Side-chain recognition between an antibody Fv and a cupin protein

The target is a Cupin 2 conserved barrel domain protein from Pseudomonadota, possibly a single domain of it: MHRDEFLAALSSEGFNEVVTVTREPNVALDLHAHPFEAKALILEGNLTIRTGRTDDDARTYSAGDVFHLAANIEHSEQYGPEGVSYLVGRK

The starting Fv has these variable domains: VH: EVQLVESGGGLVQPGGSLRLSCAASGLTISRRIMSWVRQAPGKGLEWVSVFYPGDETYNADSVKGRFTISRDNSKNTLYLQMNSLRAEDTAVYYCAREPLVSGEDVWGQGTTVTVSS VL: DIQMTQSPSSLSASVGDRVTITCRASQSIYDNLNWYQQKPGKAPKLLIYAADKLKSGVPSRFSGSGSGTDFTLTISSLQPEDFAIYYCQEDDYTSDVLTFGPGTKVDIK

Structure prediction before any mutation:
Amino acid sequence: MHRDEFLAALSSEGFNEVVTVTREPNVALDLHAHPFEAKALILEGNLTIRTGRTDDDARTYSAGDVFHLAANIEHSEQYGPEGVSYLVGRK
Amino acid sequence: EVQLVESGGGLVQPGGSLRLSCAASGLTISRRIMSWVRQAPGKGLEWVSVFYPGDETYNADSVKGRFTISRDNSKNTLYLQMNSLRAEDTAVYYCAREPLVSGEDVWGQGTTVTVSS
Amino acid sequence: DIQMTQSPSSLSASVGDRVTITCRASQSIYDNLNWYQQKPGKAPKLLIYAADKLKSGVPSRFSGSGSGTDFTLTISSLQPEDFAIYYCQEDDYTSDVLTFGPGTKVDIK
């Protein structure tokens, strides 16, 4: 998905806060949750998300991929060897 | 070691065209957010254009419609096609990889474009 | 487009002085701000990324702070090699542009 297309979709879906996130290579965030729904487009690098709902539910997202997390879903994050930059809408 | 080497600068008449090249080694251009940045003599840095890994491109308003950023992945090379050149386009042009959170930026040495009659 | 301003445009300081340079964005860019140092005839060199994170190999006398619209670069004890022009740049990818500030020149007094 292209950046402009994604930003337009977020606006139409009521995501009022959009943030650029850039993360260091090979770093991980331990299991956590946040009280907002998140929808993100990967711009550069890759990110692997593991949800707390299934032990083997891990997915890797790279440039052009979109991921979506409901509010309060427990997950962990692993950043790839080139790091990751992404746009995230929160609501 | 990561290197970016710009070329293609020179003296050109107003209304003319040039194509700048940026050859990369030690980094894969197609996987990075890549920019052209220019600096006019005695002036500050001005962002010119960006190329995203998803093949999207954006230009500064000052060059929109005249400049086109592109890349050739087989040559690992970024380009800036500059058309309808004006005296105010006179600058050193840098090719740069945008920094990640780890703070790794890479800049070339720059190539000089002079637009003069 | 995001507009970036810097203050002061220039300053004179002595070796050992504490130097503070500010940068302001026309809208919130959260922590998506970089600081560069540039010496004559050289490409810019990254000092600080993500507003407050020191690039590897940069002396600890450099520090960054701020978020949202107001940002500060501090040099805690100015050294002879720190006389240069300092630029802020936003890298907020919600914007089509990646704007540089106009620069702050730091001269020896």

The site spans the target's N-terminal helix at Arg3 and Asp4, a strand through Val18, Val19, Thr20 and Thr22, another bearing Leu43 and Glu44, and loops carrying Glu24 and Glu82. Antibody residues are marked HC (heavy chain) or LC (light chain) and numbered sequentially along each chain; unmarked residues are the target's. Every structure and effect described here is predicted, and none is measured. Each mutant is made from, and compared with, the best design so far, called the working design.

The first mutant has tyrosine in place of HC Arg31, aspartate in place of LC Ser95 and serine in place of LC Asp96. HC Arg31 forms a salt bridge with Glu82, while Arg3 meets both the backbone of LC Ser95 and the carboxylate of LC Asp96. The mutant is a poorer predicted binder, with no reliable placement on the target. Shifting the acid away from its arginine may contribute, but the three effects cannot be separated.

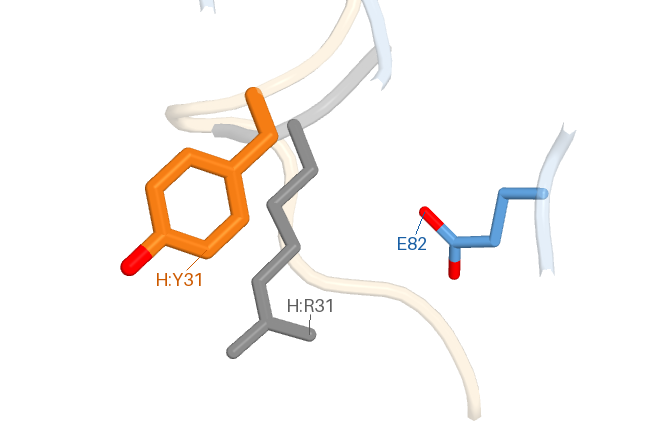
Tyrosine (new, orange) in place of HC Arg31 (old, gray), with target Glu82 (blue). The close-ups each come from a single predicted structure, whose polar contacts are dashed; the description keeps to bonds found in a majority of the models.

In CDR-H3, threonine goes in place of HC Leu100, which grazes the target, and isoleucine in place of HC Val101, which rests on Thr22 and Glu24. The pair is computed to be strongly unfavorable. The complex becomes uncertain, perhaps because adjacent beta-branched residues constrain the loop.

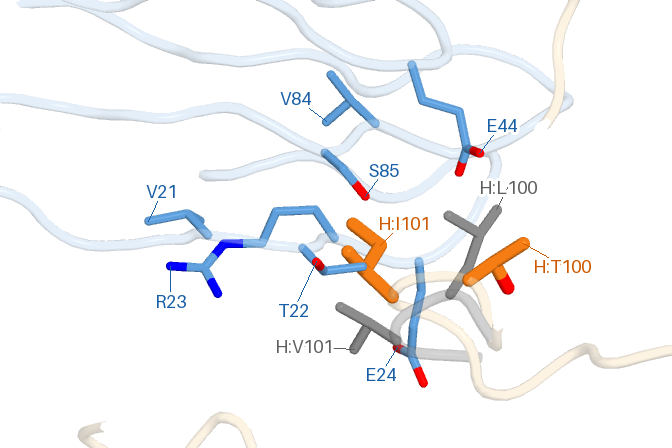
HC Thr100 and HC Ile101, overlaid on the earlier pose near Thr22, Glu24 and Glu44.

Next comes serine in place of LC Asn32, with glutamate in place of both LC Asp91 and LC Tyr93. LC Asn32 hydrogen-bonds to the Thr20 backbone, LC Asp91 brushes Thr20, and LC Tyr93 lies against Thr20 and Leu43. By the model, this mutant is far less likely to bind. No dependable structure emerges; a charge beside the nonpolar Leu43 is one plausible cause.

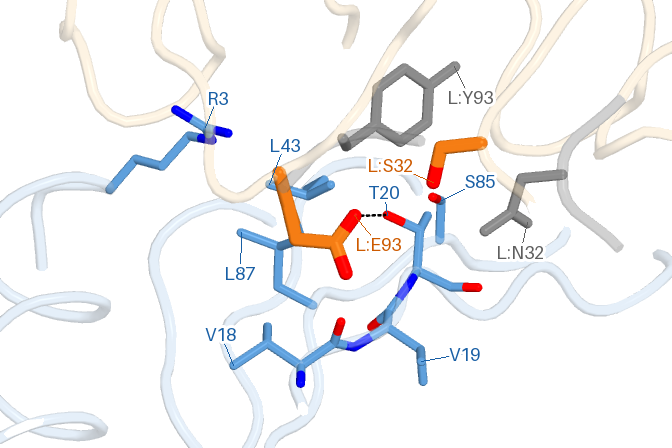
LC Glu93 and LC Ser32 with Val19, Thr20 and Leu43.

Another mutant carries asparagine in place of HC Gly54, aspartate in place of HC Glu56 and alanine in place of HC Leu100. Only HC Glu56 makes substantial contact, lying along His2 and Arg3 and hydrogen-bonding to the helix backbone, close to the like charge of Asp4. The combination is computed to be favorable and becomes the working design. HC Asn54 bonds to the Met1 backbone, and the shorter HC Asp56 bonds to His2 and the Arg3 backbone without crowding Asp4. HC Ala100 remains peripheral, while HC Val101 gains Glu44, Val84 and Ser85. Reduced repulsion and a better-seated loop may both help.

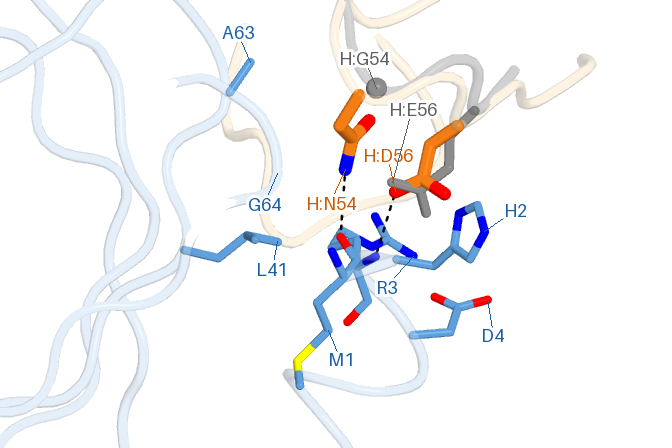
HC Asp56 and HC Asn54 with Met1, His2, Arg3 and Asp4.

Serine is then tested alone in place of LC Tyr93, whose ring covers Thr20 and Leu43. The result is a poorer predicted binder. Backbone hydrogen bonds to Arg3 and Thr20 survive but the packing disappears, suggesting that the ring itself matters.

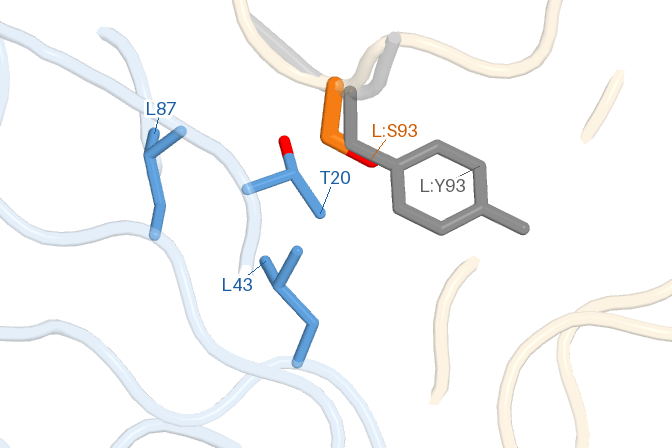
Serine in place of LC Tyr93, with Thr20, Leu43 and Leu87.

Phenylalanine in place of HC Tyr58, which leans on and hydrogen-bonds to Arg3, is paired with arginine in place of LC Lys53, at the fringe of Glu24. Predicted binding is essentially unchanged, and neither is kept. LC Arg53 gains a salt bridge with Glu24, but HC Phe58 retains only the packing, and CDR-L3 loses bonds to Thr20 and Arg3. Gains and losses may cancel.

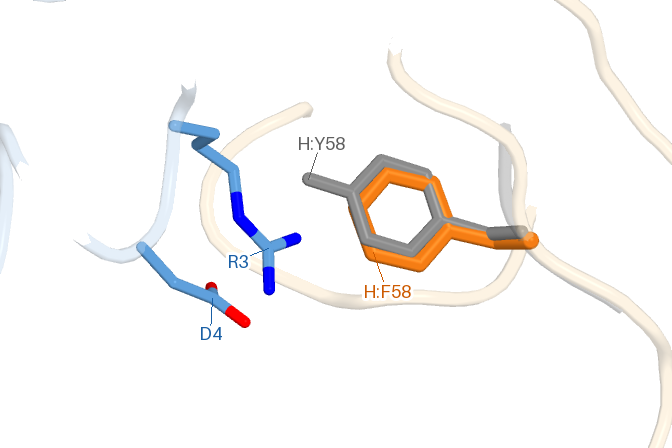
Phenylalanine in place of HC Tyr58, with Arg3 and Asp4.

Threonine goes in place of LC Asp96, which pairs with Arg3 but also sits near Asp4. By the model, the mutant is less likely to bind. The salt bridge is gone, as are the bonds from HC Tyr58 and LC Ser95 to Arg3 and from LC Tyr30 to Glu17. The aspartate seems to organize a network worth more than its repulsion from Asp4 costs.

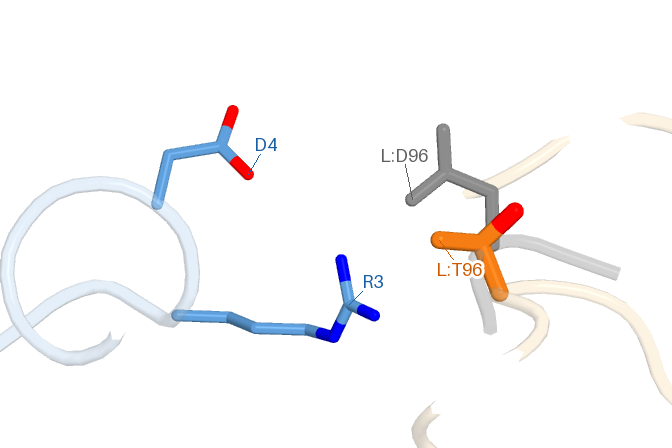
Threonine in place of LC Asp96, with Arg3 and Asp4.

In CDR-H2, phenylalanine goes in place of HC Tyr52, whose ring rests on Leu43. This is a better predicted binder and is carried forward. The contact is the same, so it does not explain the gain; possibly the hydroxyl was costly to strip of water beside a leucine.

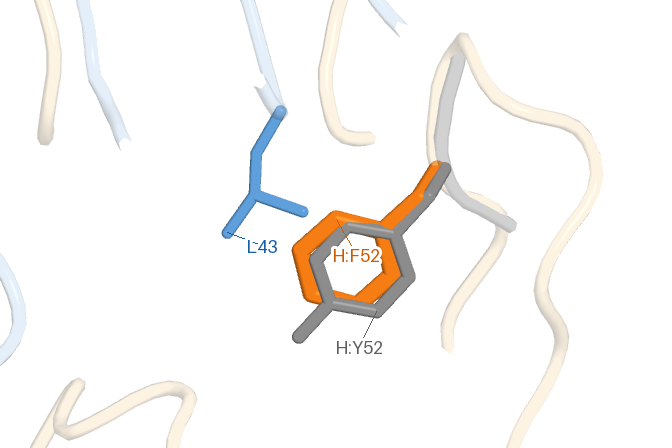
Phenylalanine in place of HC Tyr52, with Leu43.

Proline in place of that HC Phe52 is combined with glutamate in place of LC Asp96, the partner of Arg3. Together they are computed to be very unfavorable, leaving the orientation of the Fv unresolved. Proline removes the aromatic ring and may distort the loop, while the longer acid may fit Arg3 poorly.

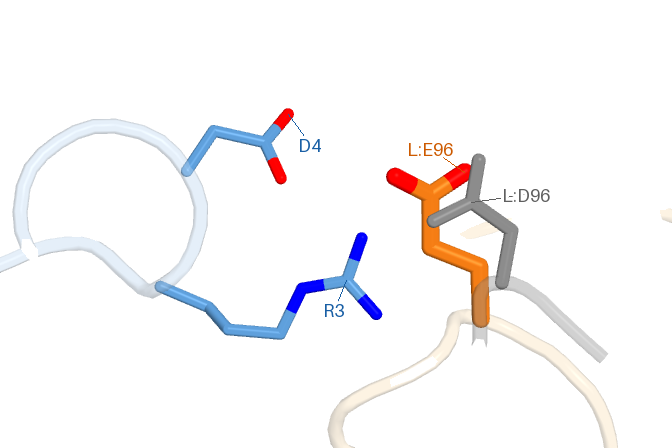
Glutamate in place of LC Asp96, overlaid on the earlier pose with Arg3 and Asp4.

With methionine in place of LC Tyr30, which sits against Val19, the computed effect is neutral, and the tyrosine stays. Methionine covers Val19 too, so nonpolar contact here apparently needs no ring.

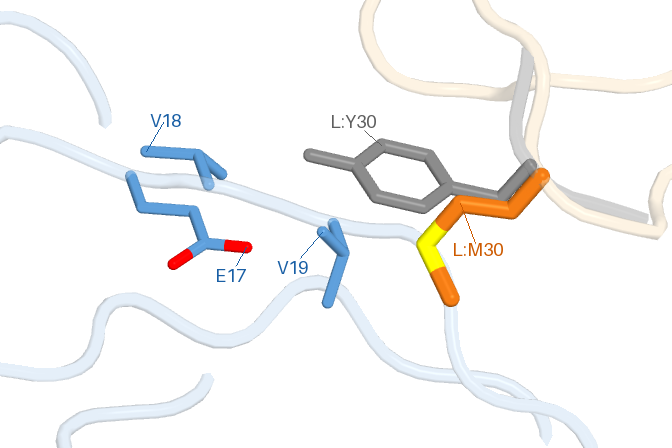
Methionine in place of LC Tyr30, with Glu17, Val18 and Val19.

A further mutant has glutamate in place of HC Pro53, phenylalanine in place of LC Tyr93 and serine in place of LC Thr94. HC Pro53 nestles against Leu43, Glu44 and Ala63, LC Tyr93 against Thr20 and Leu43, and LC Thr94 against Val18 and Val19. It is a much poorer predicted binder, and the model finds no convincing complex. Suspicion falls on the new acid, which would face nonpolar residues and the like charge of Glu44.

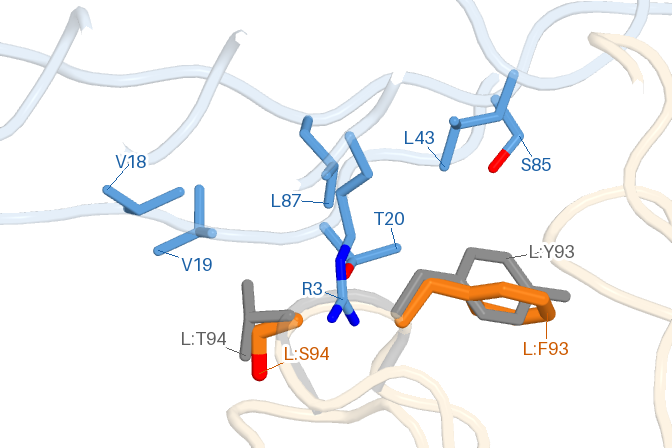
LC Phe93 and LC Ser94, overlaid on the earlier pose with Val18, Val19, Thr20 and Leu43.

Serine in place of HC Asn54 and glycine in place of HC Tyr58 accompany arginine in place of LC Lys53. The old residues respectively bond to Met1, hold Arg3 and skim Glu24. The mutant is about as likely to bind, by the model, and is set aside. Both HC positions lose their grip, but HC Phe52, HC Asp56 and the HC Thr57 backbone take up new contacts with Arg3, and LC Arg53 pairs with Glu24. These replacements probably compensate.

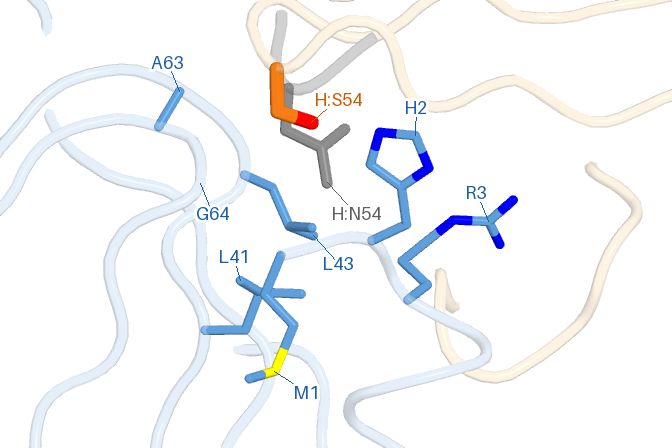
Serine in place of HC Asn54, with Met1, His2, Ala63 and Gly64.

Glutamate in place of LC Asp91, on the edge of Thr20, is now joined by phenylalanine in place of LC Tyr93, over Thr20 and Leu43. The pair is computed to be favorable and enters the working design. Both positions keep their contacts, and LC Asn32 regains its bond to the Thr20 backbone. A less polar ring may suit Leu43, although neither mutation is isolated. Their earlier poor showings probably reflect the accompanying mutations.

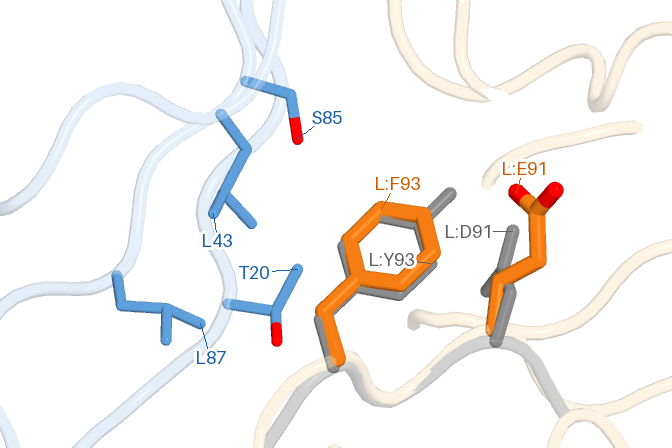
LC Phe93 and LC Glu91 with Thr20, Leu43 and Leu87.

Lysine goes in place of HC Arg31, which pairs with Glu82, and alanine in place of HC Val101, which contacts Thr22, Glu44 and Gly83 through Ser85. The model finds this mutant more likely to bind, and both mutations are retained. HC Lys31 gives up the salt bridge, though HC Arg32 and HC Arg97 engage Glu82. HC Ala101 still meets Thr22, Gly83 and Val84 and adds a backbone hydrogen bond to Ser85, perhaps because a small side chain lets the loop approach more closely.

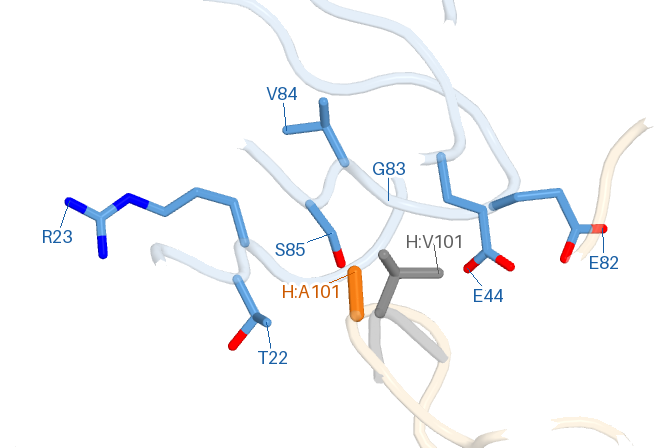
Alanine in place of HC Val101, with Thr22, Gly83, Val84 and Ser85.

Tyrosine in place of HC Ser102, which scarcely reaches Pro25 and Glu82, is neither a better nor a poorer predicted binder, and is not adopted. The ring lies against both residues, but extra contact at this rim seems to be worth little.

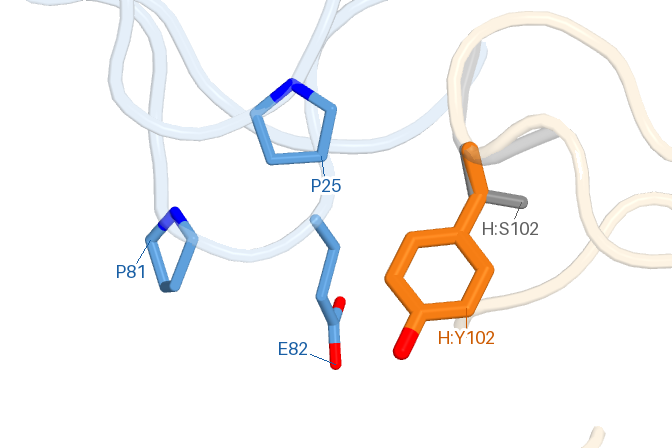
Tyrosine in place of HC Ser102, with Pro25, Pro81 and Glu82.

Tyrosine in place of HC Ala101, which bonds through its backbone to Ser85, is tested with arginine in place of framework residue LC Tyr49, which bonds to Glu24. These mutations are computed to be unfavorable. HC Tyr101 touches more of the target and bonds to Glu82, while LC Arg49 bonds to Thr22 and forms a salt bridge with Glu24. However, the Ser85 backbone bond and the contact of LC Lys53 with Glu24 are lost, and may matter more than the additions.

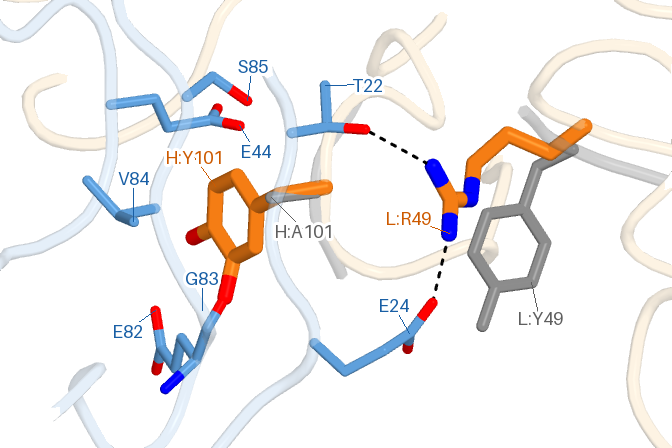
HC Tyr101 and LC Arg49 with Thr22, Glu24, Glu82 and Ser85.

The best design thus carries HC Lys31, Phe52, Asn54, Asp56, Ala100 and Ala101, with LC Glu91 and Phe93. It is a far better predicted binder than the starting Fv, with a confidently modelled interface: VH: EVQLVESGGGLVQPGGSLRLSCAASGLTISKRIMSWVRQAPGKGLEWVSVFFPNDDTYNADSVKGRFTISRDNSKNTLYLQMNSLRAEDTAVYYCAREPAASGEDVWGQGTTVTVSS VL: DIQMTQSPSSLSASVGDRVTITCRASQSIYDNLNWYQQKPGKAPKLLIYAADKLKSGVPSRFSGSGSGTDFTLTISSLQPEDFAIYYCQEEDFTSDVLTFGPGTKVDIK

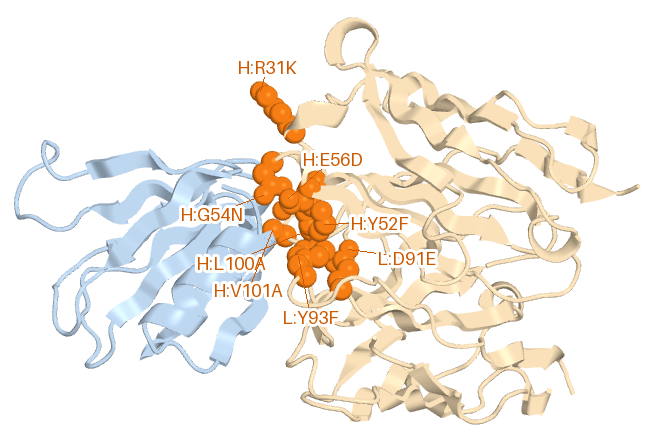
The final complex, with the target pale blue, the Fv pale orange and the changed side chains as orange spheres.

For this target, the predictions favor nonpolar cover over Leu43, from phenylalanine at HC 52 and LC 93 with HC Pro53 alongside. They favor aspartate at LC 96 for Arg3, and a short acid at HC 56 that reaches His2 while avoiding Asp4. Small residues at HC 100 and 101 accompany a backbone bond to Ser85. The best design also holds Thr20 through LC Asn32 and CDR-L3, and meets Glu82 with arginines, while LC 30, HC 58 and HC 102 tolerate some substitution.

The predictions disfavor losing the ring at LC 93 or the aspartate at LC 96. On the weaker evidence of combined mutations, acids facing Leu43, proline at HC 52 and side chains larger than valine at HC 101 are also best avoided. No mutant that adds a salt bridge to Glu24 improves predicted binding.